Target, a proteophosphoglycan from Pseudomonadota (possibly a single domain of it): MNTNEKKSVPNLAPYNCGDIDISILANGTWTHDGSPITRMSLVKLFAGVLERDEAGDFWLVTPVEKARIFVEDVPFIAVKMEVEGSNKNQIIHFTTNLDDKVSVGIEHPLVFRSRPNGDQAPYIMIRKGLEAITARQVWYELADLFQYKDSQNSASLGVWSNGLFFSYDSNKDL

Starting binder, a 70-residue minibinder: MSDEFREIARRNRGMWLRFFERLADYDEQADETDDPEVRERLERYMDEDIEEFQEMLREIRELQERAMRQ

A model of the two together, with the target as the first chain:
């Protein structure tokens, strides 16, 4: 009868369902069993429960269960860039292919690193562990904003946003 | 109250994975059919399922939050 009896606190972590055949390809396409998922509302639903763990694996997670998916590079594509202000007062905004909107700054850092194919590309944090790579045209627009930080003869080429400077070198910004 | 979340989690295990797969299958079938009435019906089923999923997710997260605060 004691429904108020305190059992040892159970693990509230979601049940691990293993792998499901859902993938996010490097071009931003979601697939199930190799077939494209084309309805945007469905892609947004899945992306809304997407998480990345500390080991770097990607999961669709609800409070009751989780299932691992495959992500070839990163789950999002930054398809639009908007800029306000200039120089140290500049703010860079990105919009993803799934209509997430972020401003480059301490919560959404911008980093430059090698893609799986070896080319350098800009990546932007959308939310914890989940990044967007810029589309090619957005990369060109971002490169037009490059300037030297005030250091003389340093190789600190990059962009200002939200009072922070994001360097085009291989050092991390997390 | 905390036992409520655990019971709901136990009863719903596996349901959400099947839900994802069913929606992905509806999406594929809607793309493959030549019959506009079948496509419209599949799209309506998908919209209804998406709304249901979002409502259930919101509810379960609220129960999870209460269980963690107890």
């Amino acid at each position: 009868m004691n429904t108020n009896e305190k059992k040892s606190v159970p693990n509230l972590a979601p049940y691990n369902c293993g792998d499901i055949d859902i993938s996010i390809l490097a071009n931003g396409t979601w697939t199930h069993d190799g077939s494209p998922i084309t309805r945007m509302s469905l892609v947004k639903l899945f992306a809304g429960v997407l998480e990345r763990d500390e080991a770097g694996d990607f999961w669709l997670v609800t409070p009751v269960e989780k299932a691992r998916i495959f992500v070839e590079d990163v789950p999002f594509i930054a398809v639009k860039m908007e800029v306000e202000g200039s120089n140290k007062n500049q703010i860079i905004h990105f919009t993803t292919n799934l209509d997430d909107k972020v401003s480059v700054g301490i919560e959404h850092p911008l980093v430059f690193r090698s893609r799986p194919n070896g080319d350098q590309a800009p990546y932007i944090m959308i939310r914890k562990g989940l990044e967007a790579i810029t589309a090619r045209q957005v990369w060109y627009e971002l490169a037009d904003l490059f300037q030297y930080k005030d250091s003389q003869n340093s190789a600190s080429l990059g962009v200002w946003s939200n009072g922070l400077f994001f360097s085009y070198d291989s050092n991390k910004d997390l | 109250m905390s036992d409520e979340f655990r019971e709901i989690a136990r009863r719903n295990r596996g349901m959400w994975l099947r839900f994802f797969e069913r929606l992905a299958d509806y999406d594929e079938q809607a793309d493959e059919t030549d019959d506009p009435e079948v496509r419209e019906r599949l799209e309506r089923y998908m919209d209804e399922d998406i709304e249901e999923f979002q409502e259930m997710l919101r509810e379960i997260r609220e129960l999870q939050e209460r269980a963690m605060r107890q």

The site combines a helical face (target Leu42, Leu45, Phe46), strand residues (Leu60, Thr62, Glu65) and loops bearing Leu12, Tyr15, Pro63 and Val64. Much of it is nonpolar, with Arg39 offering a positive charge, and the binder covers it with three helices. All structures and binding outcomes here are computed, not measured. Each candidate is built on the incumbent, the best design so far, and substitutions always refer to the binder.

## Candidate 1

A9M+R13K+L17R alters Ala9, which touches target Val64, Arg13, which lies against target Tyr15, and Leu17, which contacts target Cys17 and Ile20. Should these substitutions be made, predicted recognition deteriorates sharply, so the starting design stays.

The new residues keep those partners, and Arg17 adds hydrogen bonds to the target backbone at Cys17 and Asp19. Binder Phe5 loses target Pro63, but the contacts hardly explain so large a drop.

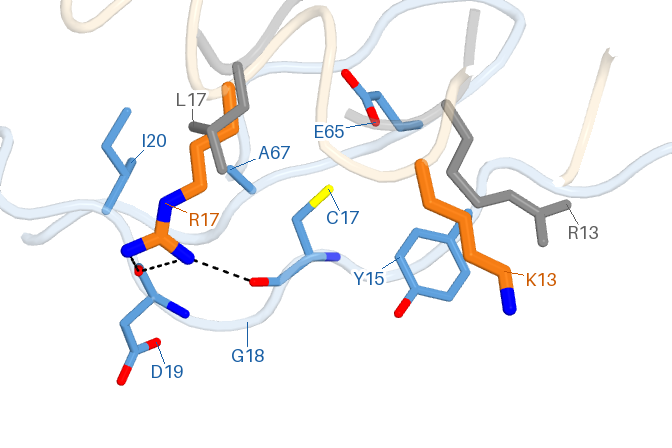
L17R and R13K near target Tyr15, Cys17, Asp19 and Ile20, with old side chains gray, new ones orange and target residues blue. Here and below, any dashes link polar atoms that lie close in one sampled model; the text follows the consensus of the predictions, so the two can differ.

## Candidate 2

A9M+D47E+Q64K replaces Ala9, beside target Val64, Asp47, which has no steady partner, and Gln64, on target Pro63. Here the set keeps modelled binding about steady and is not retained.

Met9 and Lys64 both move to target Leu12, Lys64 hydrogen bonding to its backbone, while Glu47 stays unengaged. Lost contacts, including binder Phe5 with target Pro63, may offset the gains.

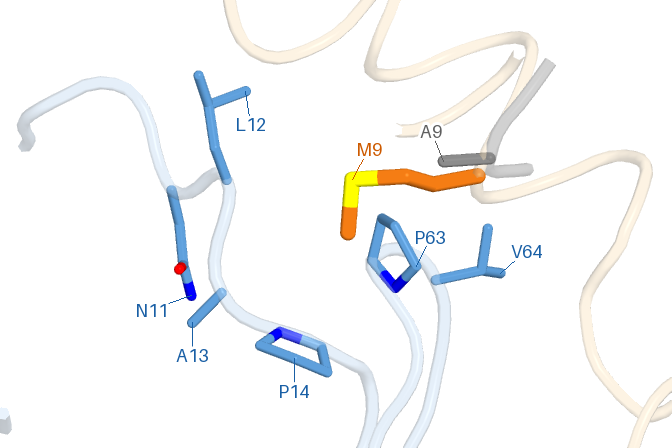
A9M beside target Leu12, Pro63 and Val64.

## Candidate 3

L17R+F20L+D47E changes Leu17 (on target Cys17 and Ile20), Phe20 (on target Phe46 and Leu60) and the unpaired Asp47. This variant is expected to bind about as before, leaving the incumbent in place.

The binder shifts. Leu20 settles among target Ile22, His32 and Phe46, and Glu47 pairs with target Arg39 and Ser41, but Arg17 holds no steady contact. It looks like an even trade.

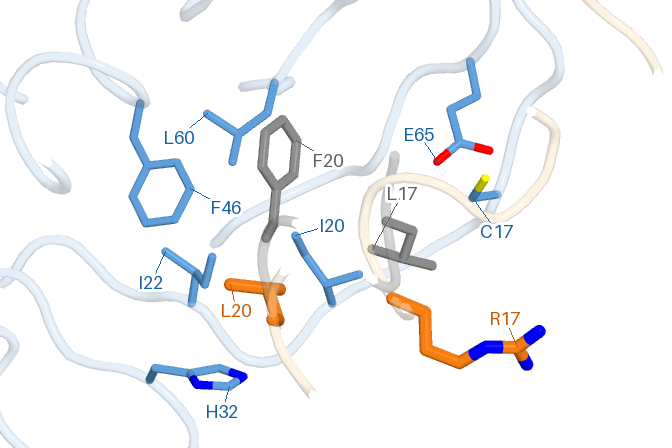
F20L and L17R among target Cys17, Ile20, Ile22, His32 and Phe46.

## Candidate 4

W16L+F20L+M46A shrinks three side chains: Trp16 on target Thr62, Val64 and Glu65, Phe20 on target Phe46 and Leu60, and Met46 on target Arg39. It yields a binder predicted to grip more firmly, which becomes the incumbent.

The binder shifts again. Leu16 reaches target Leu60 and keeps the backbone hydrogen bond to Glu65, Leu20 meets target Ile22, His32 and Phe46, and Ala46 still touches Arg39. Binder Met15 and Phe19 gain target Val64 and Leu42, respectively. Less bulk may let helix 2 seat better, though F20L brought no gain with its previous companions.

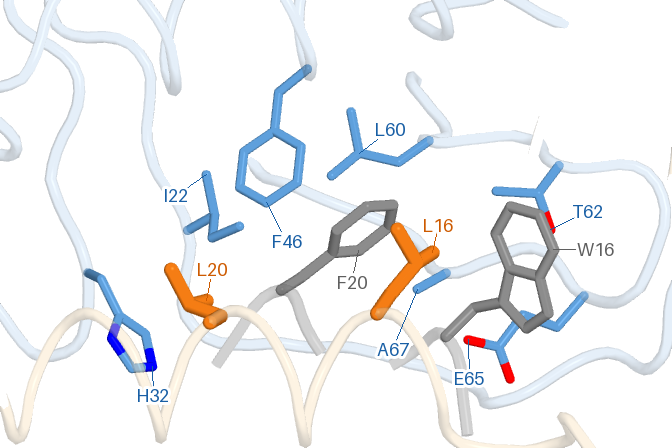
W16L and F20L against target Ile22, His32, Phe46, Leu60 and Thr62.

## Candidate 5

M15R+L20I+L23K concerns Met15 on target Val64, Leu20 among target Ile22, His32 and Phe46, and Leu23 on target Leu42. Following these substitutions, the binder is predicted to bind far less tightly, and they are dropped.

Arg15 keeps its backbone bond to target Glu65 but leaves Val64, while the other two retain their partners. Putting charges against nonpolar surface is a plausible cost, although the branched isoleucine could also contribute.

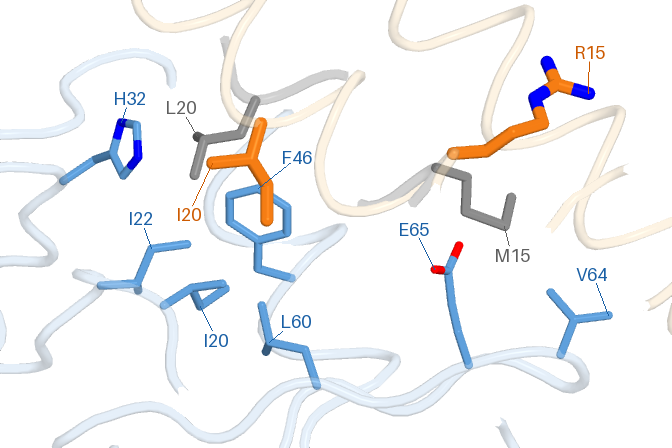
L20I and M15R near target Ile22, His32, Phe46, Val64 and Glu65.

## Candidate 6

R6E+M15F+Q54N replaces Arg6, which grazes target Asn11, Met15 on target Val64, and Gln54 on target Leu45. The computed effect on binding is strongly detrimental, so the incumbent stands.

Glu6 finds no steady partner, the shorter Asn54 only brushes Leu45, and Phe15 loses Val64. Both replacements of Met15 give up that contact, suggesting its flexible, nonpolar chain suits the spot, though neither is tested alone.

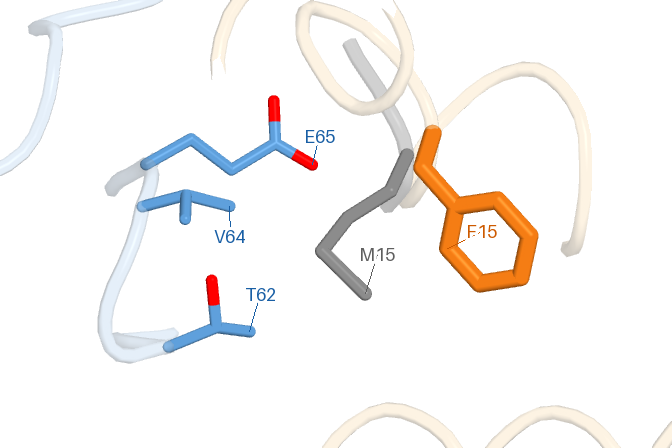
M15F next to target Thr62, Val64 and Glu65.

## Candidate 7

L16M+A67L changes Leu16, against target Leu60, Thr62 and Glu65, and binder Ala67, at the edge of target Leu12. With both made, predicted recognition continues essentially unaltered, and neither is kept.

Met16 preserves the leucine's contacts and adds target Lys66, while Leu67 makes no lasting contact. Position 16 apparently accepts another medium-sized aliphatic chain.

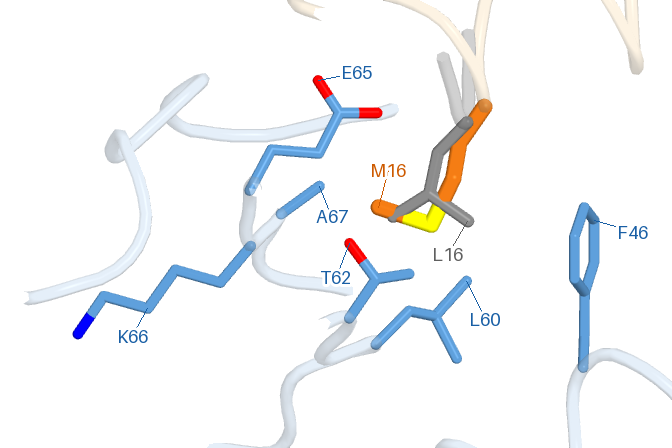
L16M among target Leu60, Thr62, Glu65 and Lys66.

## Candidate 8

A9Y+R13Y+I50M alters Ala9 on target Val64, Arg13 on target Tyr15, and Ile50 on target Arg39, Ser41 and Leu42. Here the set lowers modelled binding greatly and is discarded.

The tyrosines gain no new partners, and Met50 trades Arg39 for Leu45. Elsewhere, the salt bridge from binder Asp27 to target Arg39 disappears, as does the contact of binder Leu20 with target His32. The added rings may disturb the seating.

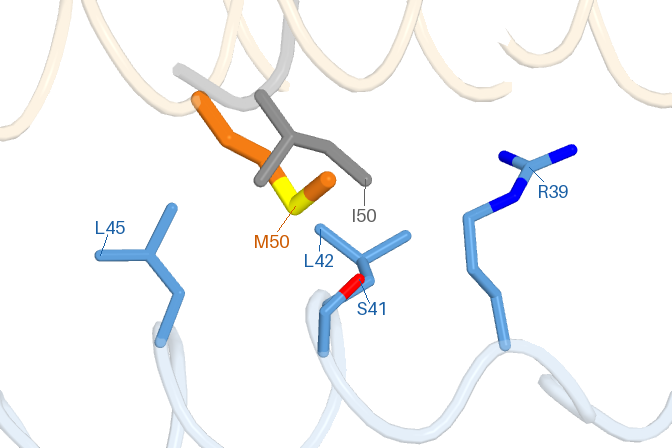
I50M beside target Arg39, Ser41, Leu42 and Leu45.

## Candidate 9

A9M+I60L changes Ala9, on target Val64, and Ile60, on target Pro63 and Val64. The variant is expected to bind more tightly and takes over as incumbent.

Met9 now spans target Leu12 and Val64, binder Leu60 keeps the isoleucine's partners, and binder Met15 gains target Thr62. The pair probably fills this nonpolar patch better. A9M gave no gain in earlier combinations, so any benefit seems to depend on context.

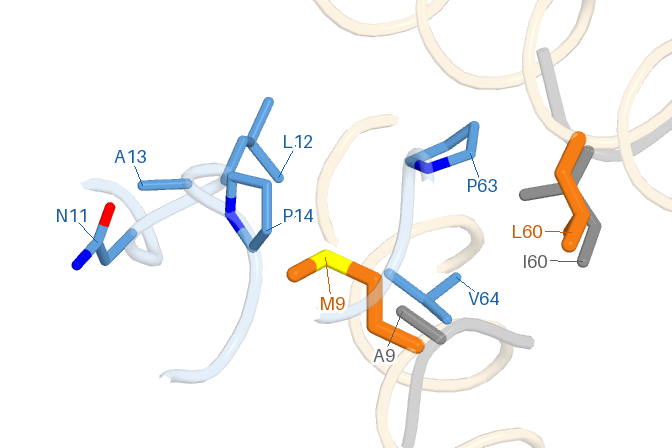
A9M and I60L around target Leu12, Pro63 and Val64.

## Candidate 10

R13W+L16Y+A67W puts aromatics in place of Arg13 (on target Tyr15), Leu16 (on target Leu60, Thr62 and Glu65) and binder Ala67 (just reaching target Leu12). It yields a much weaker predicted grip and is set aside.

Trp13 stays on Tyr15, Tyr16 adds target Phe46, and Trp67 meets target Val9 and Leu12, while binder Met9 loses Leu12. Crowding may outweigh the extra contacts.

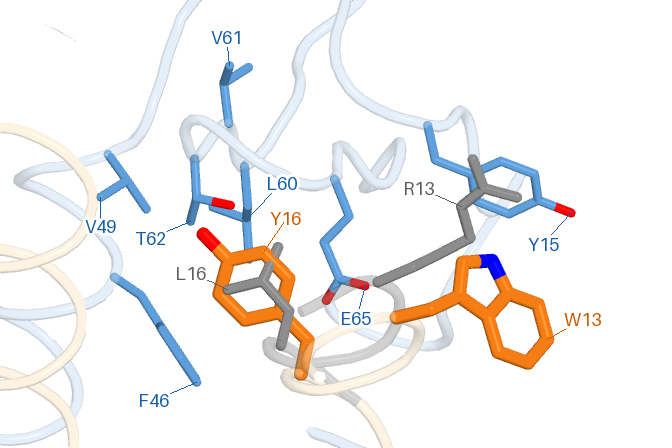
L16Y and R13W near target Tyr15, Phe46, Leu60 and Thr62.

## Candidate 11

D27E+R61F replaces Asp27, salt-bridged to target Arg39, and Arg61, resting on target Pro63. Following this pair, the binder should, by prediction, bind about as tightly as the incumbent, which stays.

Glu27 gives up the bridge and only skims target Ser35, whereas Phe61 adds target Val49. The new nonpolar contact may compensate, or neither position may matter much.

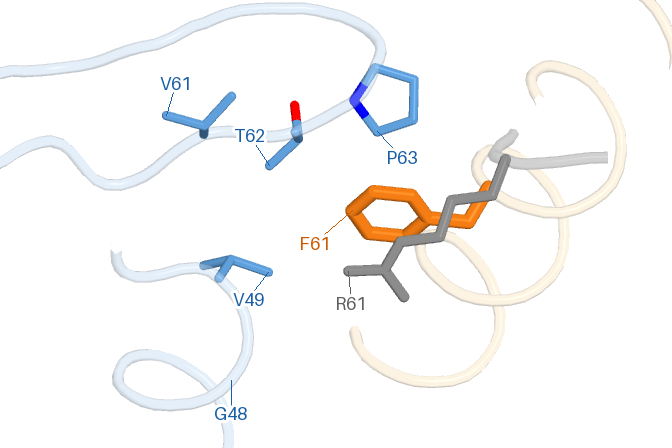
R61F by target Val49 and Pro63.

## Candidate 12

L17R+E43D+Q64K changes Leu17, now without a steady partner, Glu43, salt-bridged to target Arg39, and Gln64, on target Pro63. The computed effect on binding is favorable, and all three are carried forward.

Arg17 lies against target Ile20 and hydrogen bonds to the Asp19 backbone. Asp43 keeps the bridge, and Lys64 contacts target Leu12 and Pro63, bonding to both backbones. Long basic side chains suit exposed loop carbonyls, which may explain the gain. Both appeared earlier without an overall benefit, so the intervening changes may matter.

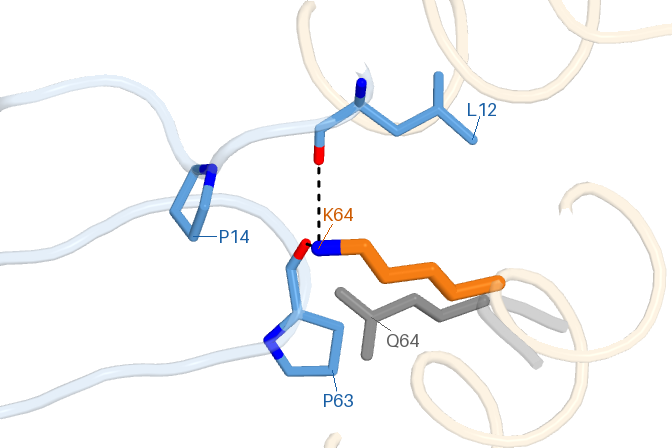
Q64K near target Leu12, Pro14 and Pro63.

## Candidate 13

F19L+E28A alters Phe19, against target Leu42 and Phe46, and Glu28, which has no stable contact. Should both be made, predicted recognition remains about the same, so neither is adopted.

Leu19 only brushes the target helix and Ala28 remains unengaged. Binder Leu16 picks up target Phe46 and Ile50 picks up Leu45, perhaps covering for the missing ring.

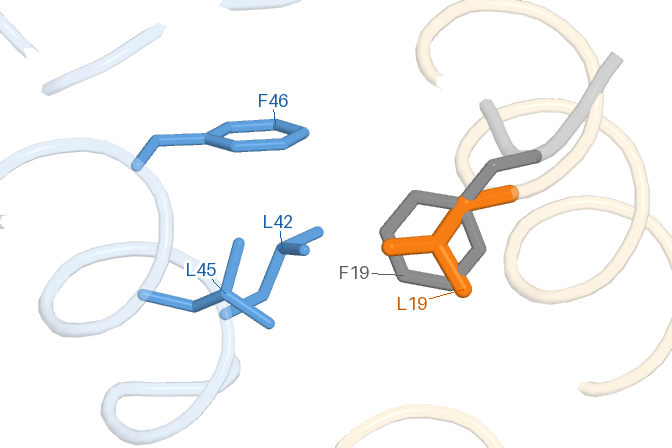
F19L facing target Leu42, Leu45 and Phe46.

## Candidate 14

R6L+D47E replaces Arg6, lightly touching target Pro10, Asn11 and Leu12, and Asp47, now salt-bridged to target Arg39. Here the pair keeps modelled binding roughly level, and the incumbent remains.

Leu6 rests on Pro10 and Leu12, while Glu47 keeps the bridge and hydrogen bonds to target Ser41. These additions may be too exposed to contribute much.

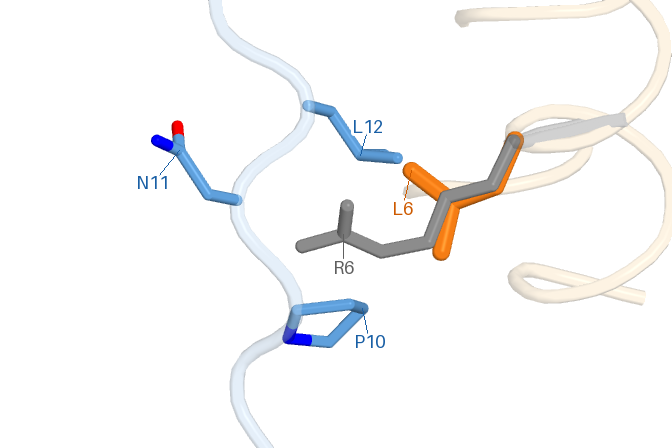
R6L beside target Pro10, Asn11 and Leu12.

## Candidate 15

R17D+L20S+A46Q changes Arg17 (on target Asp19 and Ile20), Leu20 (among target Ile20, Ile22, His32 and Phe46) and Ala46 (grazing target Arg39). This variant is expected to bind far more loosely and is not kept.

Asp17 loses the backbone bond to Asp19, Ser20 retains only His32, and Gln46 leans on Arg39. An underfilled nonpolar pocket and an acid near target Glu65 are both likely costs.

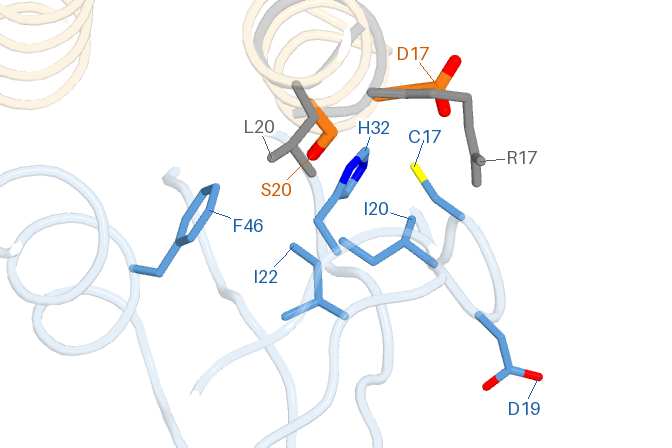
L20S and R17D near target Asp19, Ile20, Ile22, His32 and Phe46.

## Candidate 16

M9W+L16Y enlarges Met9, on target Leu12 and Val64, and Leu16, on target Thr62 and Glu65. It yields a binder predicted to grip much less firmly, so the incumbent holds.

Trp9 adds target Pro63. Tyr16 adds target Phe46 and Leu60 and hydrogen bonds to the backbone of Leu60 and Val61, while binder Lys64 loses its bond to Pro63. Every candidate introducing a ring at 9 or 16 fares badly, which suggests limited room, though none isolates the effect.

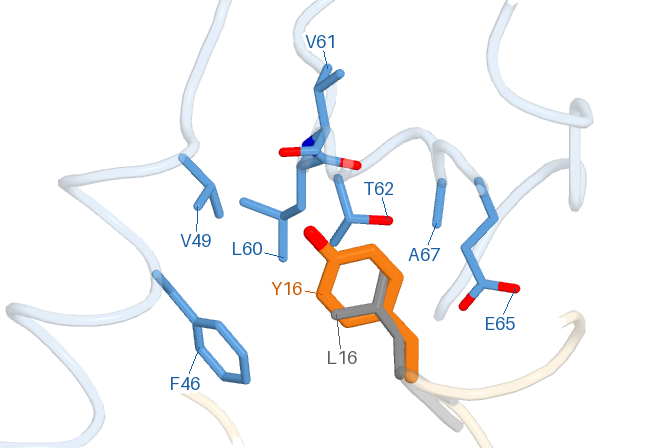
L16Y among target Phe46, Leu60, Val61, Thr62 and Glu65.

## Candidate 17

R13K+L57I+M68L replaces Arg13 on target Tyr15, Leu57 on target Thr62, and Met68 at the fringe of target Leu12. Following these substitutions, predicted binding is about as tight as before, and the incumbent is unchanged.

Lys13 adds target Cys17, Ile57 stays on Thr62, and Leu68 settles against Leu12. These conservative swaps seem tolerated, presumably because each preserves the side chain's character.

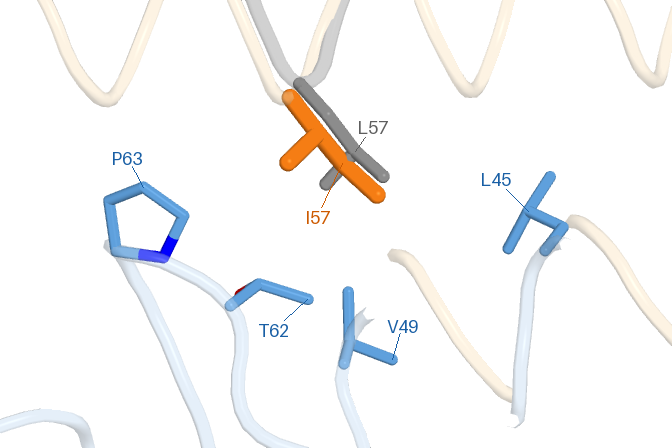
L57I near target Leu45, Val49, Thr62 and Pro63.

## What this target wants

The best design is candidate 12: MSDEFREIMRRNRGMLRRFLERLADYDEQADETDDPEVRERLDRYADEDIEEFQEMLRELRELKERAMRQ

It carries A9M+W16L+L17R+F20L+E43D+M46A+I60L+Q64K and is predicted to bind far better than the start, with a confidently modelled interface.

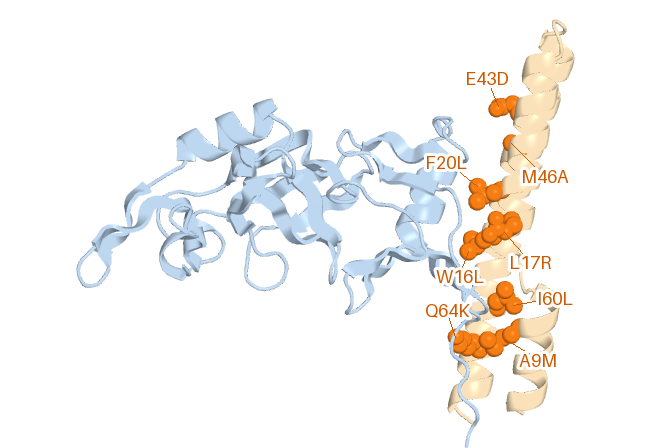
The final complex, with the target pale blue, the binder pale orange and side chains that differ from the start as orange spheres.

The predictions favor a core of medium-sized aliphatic side chains. Binder Leu20 fills the pocket of target Ile20, Ile22, His32 and Phe46. Binder Met15 and Leu16 lie along target Thr62 and Glu65, hydrogen bonding to Glu65 through the backbone, and methionine also appears acceptable at 16. Binder Met9 and Leu60 cover the patch of target Leu12, Pro63 and Val64, while Phe19, Leu23, Ile50 and Phe53 cover the target helix.

Around that core, they favor long basic residues at binder 17 and 64 for the target's loop backbone, arginine or lysine at 13 against target Tyr15, and acids at 43 and 47 facing target Arg39.

They disfavor large rings at binder 9, 13, 15 and 16, positive charges at 15 and 23, an acid at 17, and serine or isoleucine at 20. These warnings all come from combined substitutions, so individual blame is uncertain. Extra contacts alone are a poor guide, since several candidates gain them with no predicted improvement.